The target is a DUF2237 domain-containing protein: MSPKNVLGTELKSCSCSPMTGWYRDGSCRTDISDQGMHTVCAVITEQFLSYSKAQGNDLSTPQIGFPGLKKGDHWCLCAPRWKEAFEDGMAPLIDLEATDESTLKLIDMDVLKKFSHNR

The starting binder is a nanobody, numbered sequentially along its chain: QVQLVESGGGLVQAGGSLRLSCAASGSSISDYFPGWYRQAPGKQRELVAVIYFDGSTRYADSVEGRSTISSDNAKNTVYLQLSSLKPEDTAVYYCNAYDPSGEGNPALADYWGQGTQVTVSS

Folding the sequences together gives this model.
Amino acid sequence: MSPKNVLGTELKSCSCSPMTGWYRDGSCRTDISDQGMHTVCAVITEQFLSYSKAQGNDLSTPQIGFPGLKKGDHWCLCAPRWKEAFEDGMAPLIDLEATDESTLKLIDMDVLKKFSHNR
Amino acid sequence: QVQLVESGGGLVQAGGSLRLSCAASGSSISDYFPGWYRQAPGKQRELVAVIYFDGSTRYADSVEGRSTISSDNAKNTVYLQLSSLKPEDTAVYYCNAYDPSGEGNPALADYWGQGTQVTVSS
């Protein structure tokens, strides 16, 4: 069965530059082995990067196997990390077509729609 | 960086209940997404339950409605309550702590306990 996005349509690619996703295939698809639920295709901002670093999830510093994210990059974030950011008023916008439907187990559709980024 | 020790396994009759405990040390369990996995002989390890920062939970279909994961951050301990146990629940149960920091860095890894055996007799 093909992965679905939160809109109920076929899950689209999030980003291949940078190459994102739990399987590093550009997709925010997930399965039971992805305990972190890397399902939210977020549009990265400098504000979010600074916030995320302060929360102990530094996405801005390059590391071996990770290029570091910049403003404008799309990235498959852990759904619980996005929810934490939402509760702190710091959540980035989301590409809903590239956000896996399993995100709805943690975050209501009404919340996600408010953060929609137009492709 | 975190050490995990499971306890509470044992032999139980079908229909019975068990509470598994996972004591964490070296780091606070609240910095992780704790979870439980199980592995029956000859099968792949499978997720049973996960709890997230906001208290929300995720369960495998096979145990949904028959299991409850919870954490007690003051005791640095994670629990799995199993009820209505069936012989197919027989497995070694492993506590796990997924580190959600440094996303995309493969050097950051899950931490695992040694496992505790649960055996369900008919």

All structures and effects on binding described here are computed predictions, not measurements.

The binder's Pro34 in CDR1 grazes target Gln35, and its Phe53 in CDR2 grazes target Arg81 and Glu84. If only mutants predicted to bind better are worth making, does Pro34→Glu with Phe53→Val qualify? It doesn't; predicted binding drops sharply, and the starting design remains the reference, the best design so far. No reliable binding pose emerges, and neither substitution can be blamed alone.

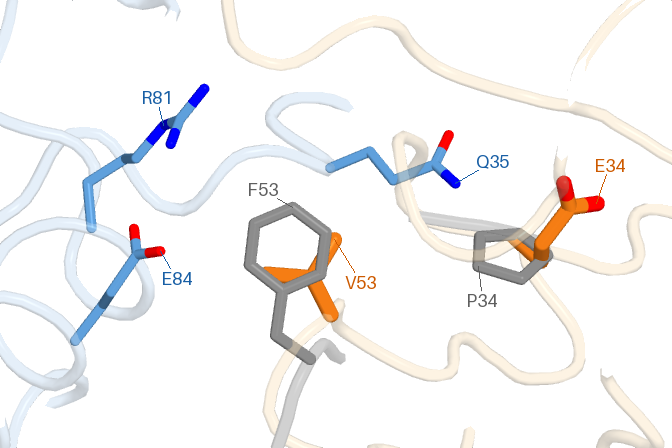
Pro34→Glu and Phe53→Val are laid onto the earlier pose, with old side chains gray, new ones orange, and target Gln35, Arg81 and Glu84 blue. The close-ups each come from a single predicted structure, whose polar contacts are dashed; the text goes by what most predictions agree on, which may be fewer bonds.

In CDR3, Tyr98 rests against target Gln35 and Gly36 and hydrogen-bonds to His38. Does Tyr98→Ser compromise predicted binding? Yes, it does. The mutant cannot be placed with confidence, perhaps because small, polar serine offers too little nonpolar surface to Gln35.

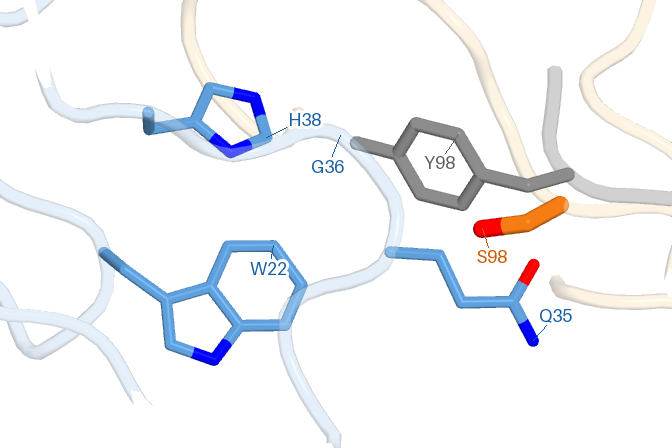
Tyr98→Ser is shown with target Trp22, Gln35, Gly36 and His38.

Further along CDR3, the backbone of Gly102 hydrogen-bonds to target Asn57. How does predicted affinity change when Gly102→Arg is combined with Tyr98→Asp, which removes the same tyrosine contacts? It falls. No dependable pose is found; a charge at the closely packed position 98 may be costly, but the arginine could also contribute.

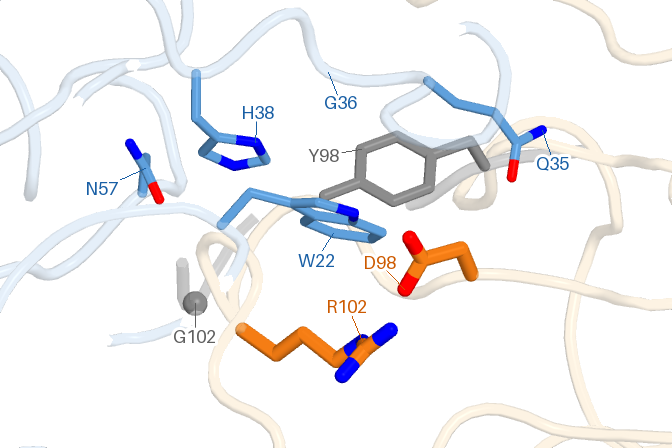
Tyr98→Asp and Gly102→Arg are shown with target Trp22, Gln35, Gly36, His38 and Asn57.

Ser56 in CDR2 only brushes target Leu106. Is the effect of Ser56→Leu on modelled affinity positive, negative or null? Positive, and this mutant becomes the reference. Leucine lies against Lys83 and Leu106 on the target's helices, probably giving their hydrocarbon portions a better partner than serine. Elsewhere, binder Tyr37 and Phe53 gain packing against target Gln35 and Glu84, respectively, while binder Phe33 loses its contact with target Gly36 and binder Asp54 its salt bridge to Lys83.

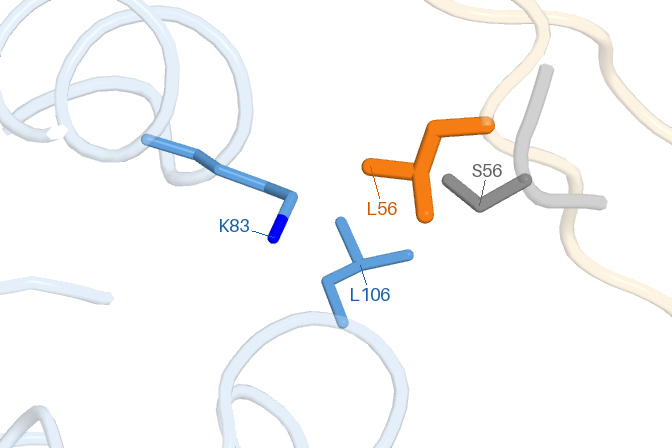
Ser56→Leu is shown with target Lys83 and Leu106.

The binder's Gly35, in CDR1, makes glancing contact with the target's Gln35. Does Gly35→Leu earn a place on a budget reserved for improvements? It doesn't; expected binding goes down steeply. There is no trustworthy pose, and a plausible reason is that this spot has no room for a bulky side chain.

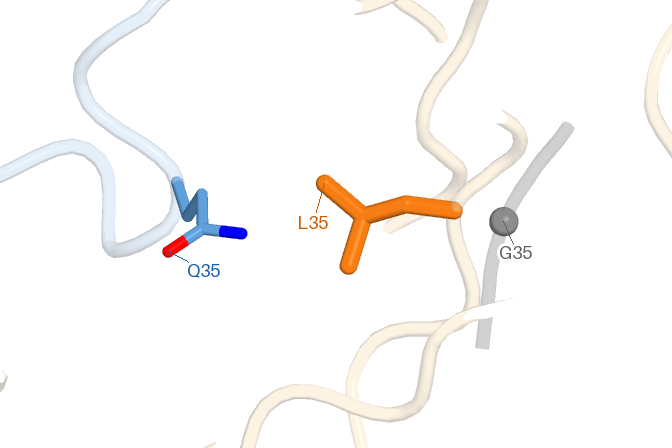
Gly35→Leu is shown with target Gln35.

Glu103 in CDR3 leans on target Leu59. Does Glu103→Asp weaken predicted binding relative to the reference? No, it roughly matches it, and the reference stays. Aspartate hydrogen-bonds to target His38 and the Cys78 backbone, bonds to Asn57 through its own backbone, and sits against Leu77 and Cys78. Binder Gly104 and Asn105 gain contacts too, so a busier interface need not mean higher predicted affinity.

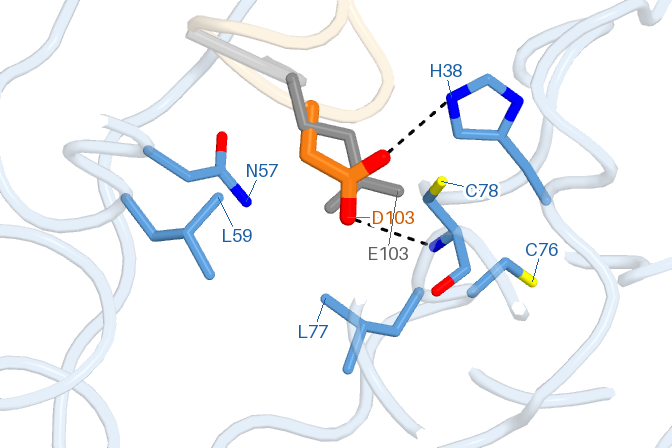
Glu103→Asp is shown with target His38, Asn57, Leu59, Cys76, Leu77 and Cys78.

Tyr52 in CDR2 hydrogen-bonds to the backbone of target Gln35 and presses against Pro80 and Leu106. What does Tyr52→Leu do to predicted affinity? It lowers it greatly. The binder has no convincing placement, possibly because leucine supplies neither the flat ring nor the hydroxyl.

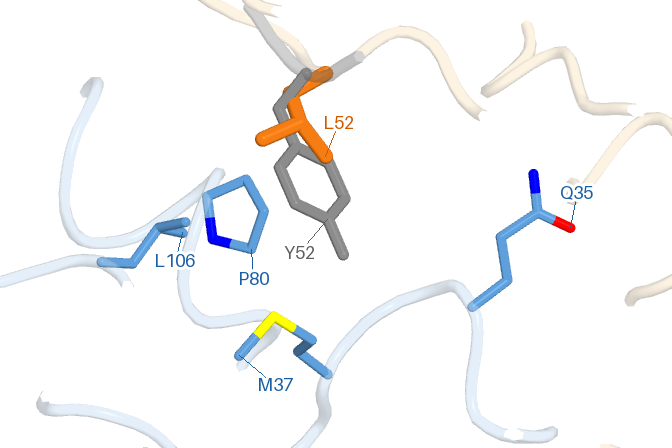
Tyr52→Leu is shown with target Gln35, Met37, Pro80 and Leu106.

Ser101 in CDR3 skims target Gly56, Asn57 and Arg81. Is the computed effect of Ser101→Ile, together with Tyr52→Gly at that same CDR2 tyrosine, positive, negative or null? Strongly negative. The pose is again uncertain. Losing the tyrosine's packing and hydrogen bond could be enough, though this pair does not separate the two substitutions.

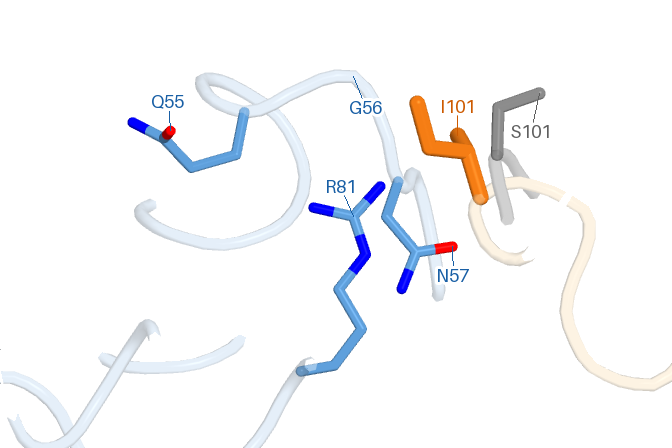
Ser101→Ile is shown with target Gln55, Gly56, Asn57 and Arg81.

In the current reference, neither Gly55 in CDR2 nor Gly102 in CDR3 keeps a steady hold on the target. Does Gly55→Asp with Gly102→Asp make the cut as an improvement? It does; predicted binding goes up, and both join Leu56 in the reference. Neither aspartate makes a lasting contact, although the backbone of binder Glu103 gains a hydrogen bond to target Arg24. Replacing flexible glycines may steady the loops, but the contacts do not reveal which substitution matters.

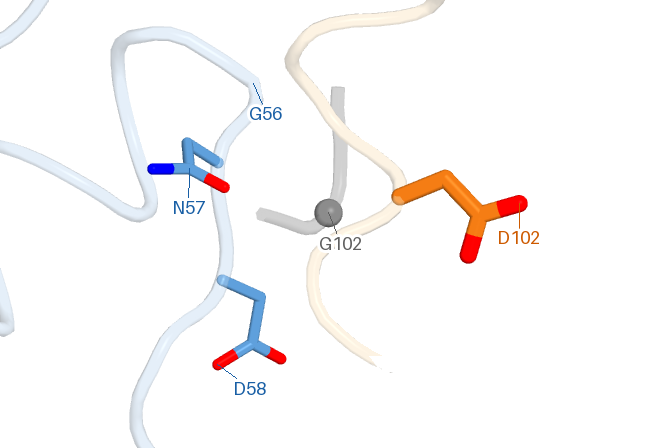
Gly102→Asp is shown with target Gly56, Asn57 and Asp58.

Binder Tyr52 now touches target Met37 as well as Pro80 and Leu106, and still bonds to the Gln35 backbone. Does Tyr52→Phe compromise modelled binding? Yes, it weakens it. Phenylalanine keeps the packing but loses the hydrogen bond, which suggests that the hydroxyl itself matters. The loss is milder than with leucine, so the ring probably contributes too.

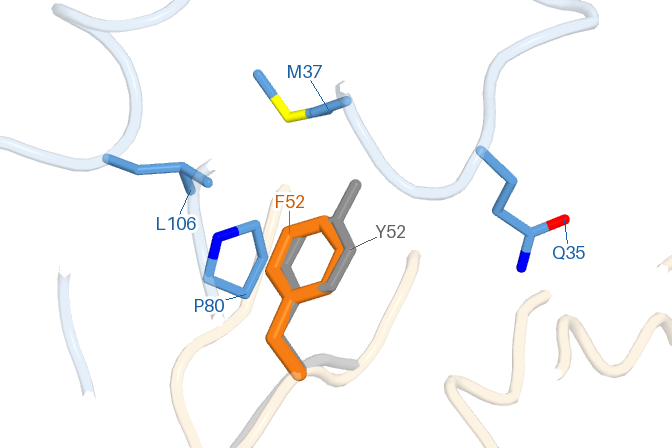
Tyr52→Phe is shown with target Gln35, Met37, Pro80 and Leu106.

Binder Ser101 still lies at the edge of target Gly56, Asn57 and Arg81. How does predicted affinity respond to Ser101→Val? It holds about steady, so serine stays. Valine brushes the same residues just as lightly, and this side chain seems to contribute little here.

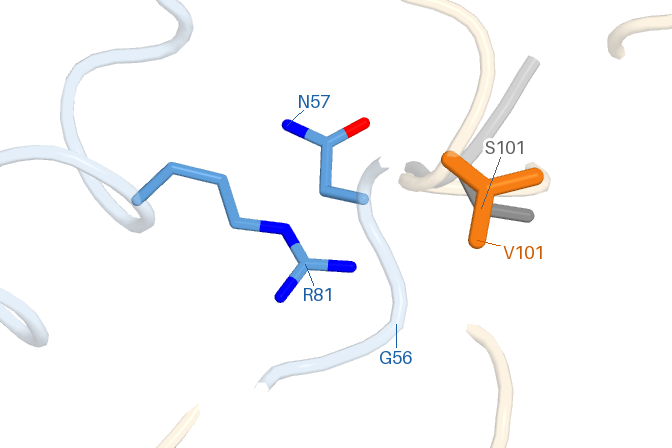
Ser101→Val is shown with target Gly56, Asn57 and Arg81.

Asp54 in CDR2 sits near the like charge of target Glu87, while binder Tyr98 contacts target Trp22, Gln35, Gly36 and His38, hydrogen-bonding to the last. Is the predicted effect of Asp54→Asn with Tyr98→Leu positive, negative or null? Negative, by a wide margin. Asn54 hydrogen-bonds to Glu87, Leu98 touches only Gln35, and binder Tyr37 loses its bond to the backbone of target Ile32. Leucine's shape may fit poorly, or losing the aspartate may have a hidden cost; the pair leaves this open.

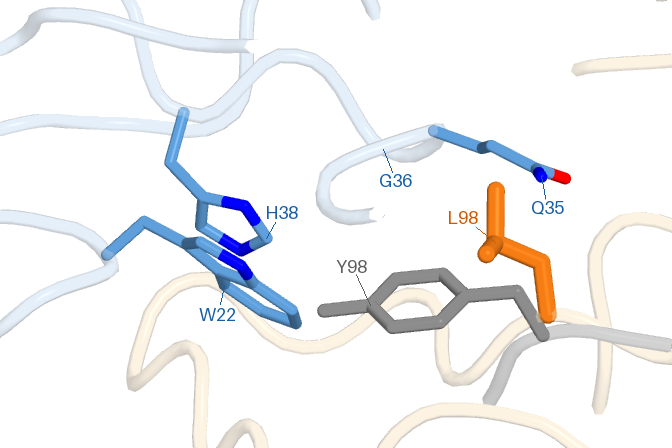
Tyr98→Leu is shown with target Trp22, Gln35, Gly36 and His38.

Phe33 in CDR1 now covers target Gly36 and Pro80, and its backbone bonds to Gln35. With funds only for predicted gains, is Phe33→Met worth making? It isn't; computed binding is far weaker. The backbone bond survives, but the packing disappears, as does the contact of binder Glu103 with target Leu59. A flexible chain apparently cannot stand in for the broad, rigid ring.

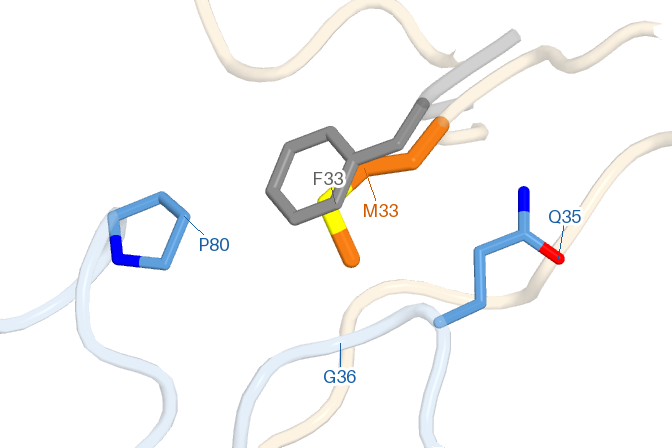
Phe33→Met is shown with target Gln35, Gly36 and Pro80.

Binder Tyr98 spans target Trp22, Gln35, Gly36 and His38, with its hydrogen bond to the histidine. Does Tyr98→Val compromise predicted binding? No, it is a large improvement, and valine enters the reference. Val98 touches only Gln35, but binder Leu56 gains contact with target Pro80, and the backbones of binder Ser101 and Asp102 bond to target His38 and Asn57, respectively. Binder Tyr37 loses its bond to target Ile32, and binder Glu103 leaves target Leu59.

Compact, β-branched valine may keep nonpolar contact while letting CDR3 settle differently. Smallness alone cannot be the reason, since serine fares worse, as do the pairs containing aspartate or the longer leucine.

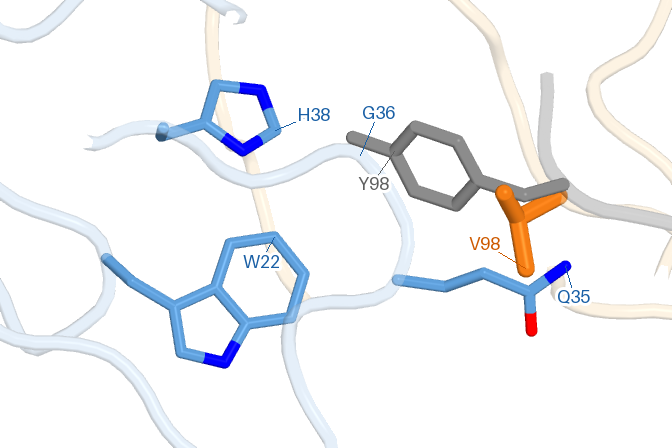
Tyr98→Val is shown with target Trp22, Gln35, Gly36 and His38.

Arg58 in CDR2 lies against target Met37. What happens to predicted affinity with Arg58→Gly? It falls. Glycine makes no consistent contact, so the cost probably comes from lost packing or a looser backbone.

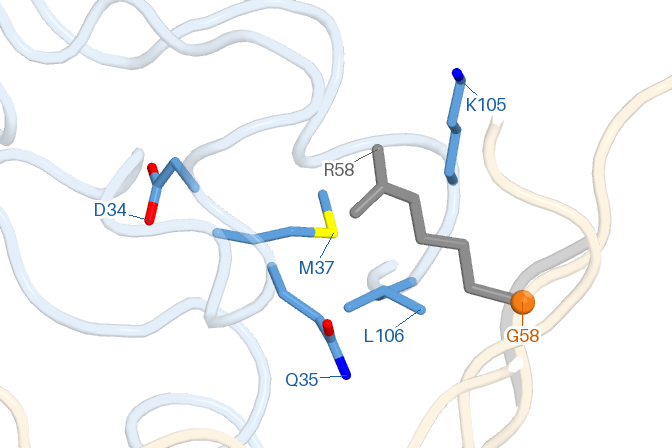
Arg58→Gly is shown with target Asp34, Gln35, Met37, Lys105 and Leu106.

In CDR3, the Pro100 backbone bonds to target Arg81. Binder Asp102 now hydrogen-bonds to target Asn57, Trp75 and Cys78, nestling among Asn57, Leu59, Leu77 and Arg81. Is the expected effect of Pro100→Thr with Asp102→Phe positive, negative or null? Negative. Thr100 keeps the backbone bond and adds another hydrogen bond to Arg81, but Phe102 touches only target Gln63. Among other shifts, binder Ser101 loses its bond to target His38. Dismantling the aspartate's network is a likely cause, though removing proline may also loosen the loop.

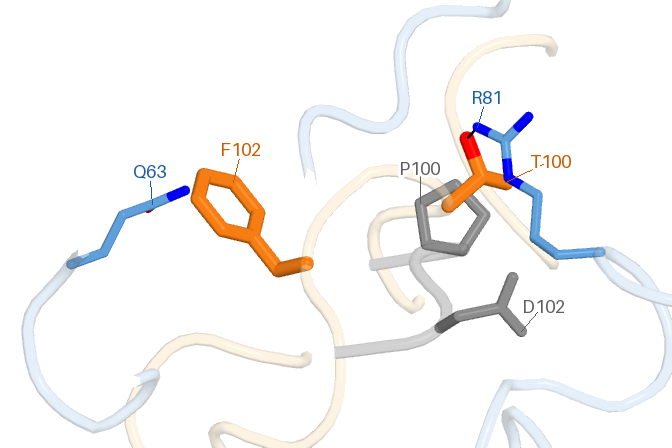
Pro100→Thr and Asp102→Phe are shown with target Gln63 and Arg81, with the old binder laid onto the new pose.

Binder Tyr52 holds the target's Gln35 backbone, Pro80 and Leu106, while binder Arg58 meets target Met37. Does Tyr52→Trp with Arg58→Lys qualify as a gain worth paying for? It doesn't; predicted binding drops heavily. No reliable pose remains. Tryptophan is bulkier and lacks the hydroxyl, which may explain the loss, but lysine's share is unknown.

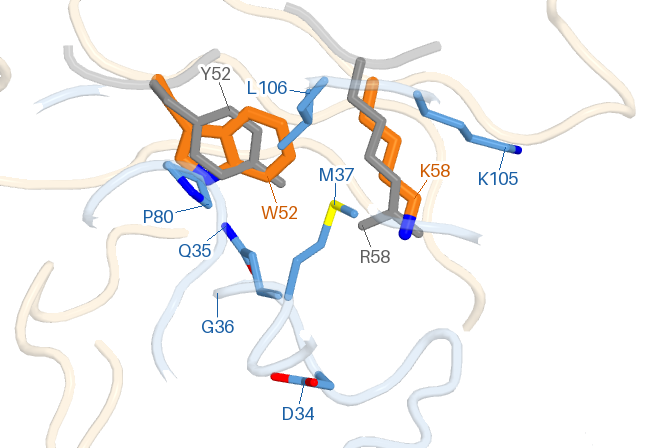
Tyr52→Trp and Arg58→Lys are shown with target Asp34, Gln35, Gly36, Met37, Pro80, Lys105 and Leu106.

The best design carries Gly55→Asp, Ser56→Leu, Tyr98→Val and Gly102→Asp. Its interface is modelled with confidence, and it is predicted to bind far better than the starting nanobody.

Its sequence is: QVQLVESGGGLVQAGGSLRLSCAASGSSISDYFPGWYRQAPGKQRELVAVIYFDDLTRYADSVEGRSTISSDNAKNTVYLQLSSLKPEDTAVYYCNAVDPSDEGNPALADYWGQGTQVTVSS

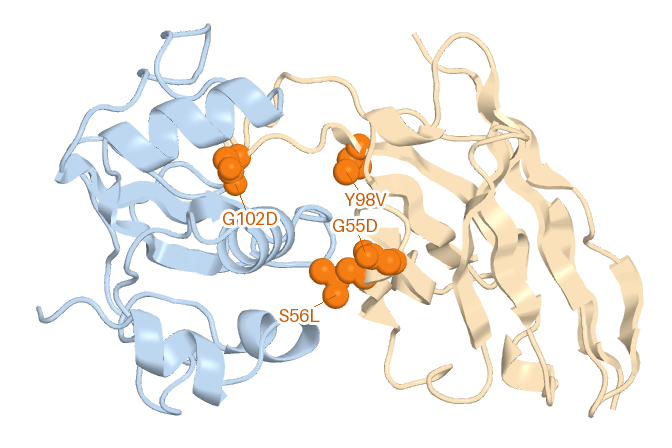
The whole final complex is shown with the target pale blue, the binder pale orange, and side chains that differ from the start as orange spheres.

The predictions favor a binder that closely surrounds the target's loop residue Gln35, with hydrogen bonds from binder Tyr37, Tyr52, Asn96 and the Phe33 backbone, and compact packing from Val50 and Val98. Binder position 33 does better with an aromatic ring, and position 52 with both the ring and hydroxyl of tyrosine. Leucine at 56 suits the target's helical patch of Pro80, Lys83 and Leu106, while arginine at 58 covers target Met37. In CDR3, they favor backbone hydrogen bonds to target Arg24, His38, Asn57 and Arg81, with a small, hydrogen-bonding aspartate at 102, although its benefit is never separated from that of binder Asp55.

They disfavor bulk at binder position 35, replacing Phe33 or Tyr52, stripping away the Arg58 side chain, and a small polar residue at 98. Large residues at 102 and changes to Pro34 or Phe53 also look risky, though that evidence comes only from paired substitutions.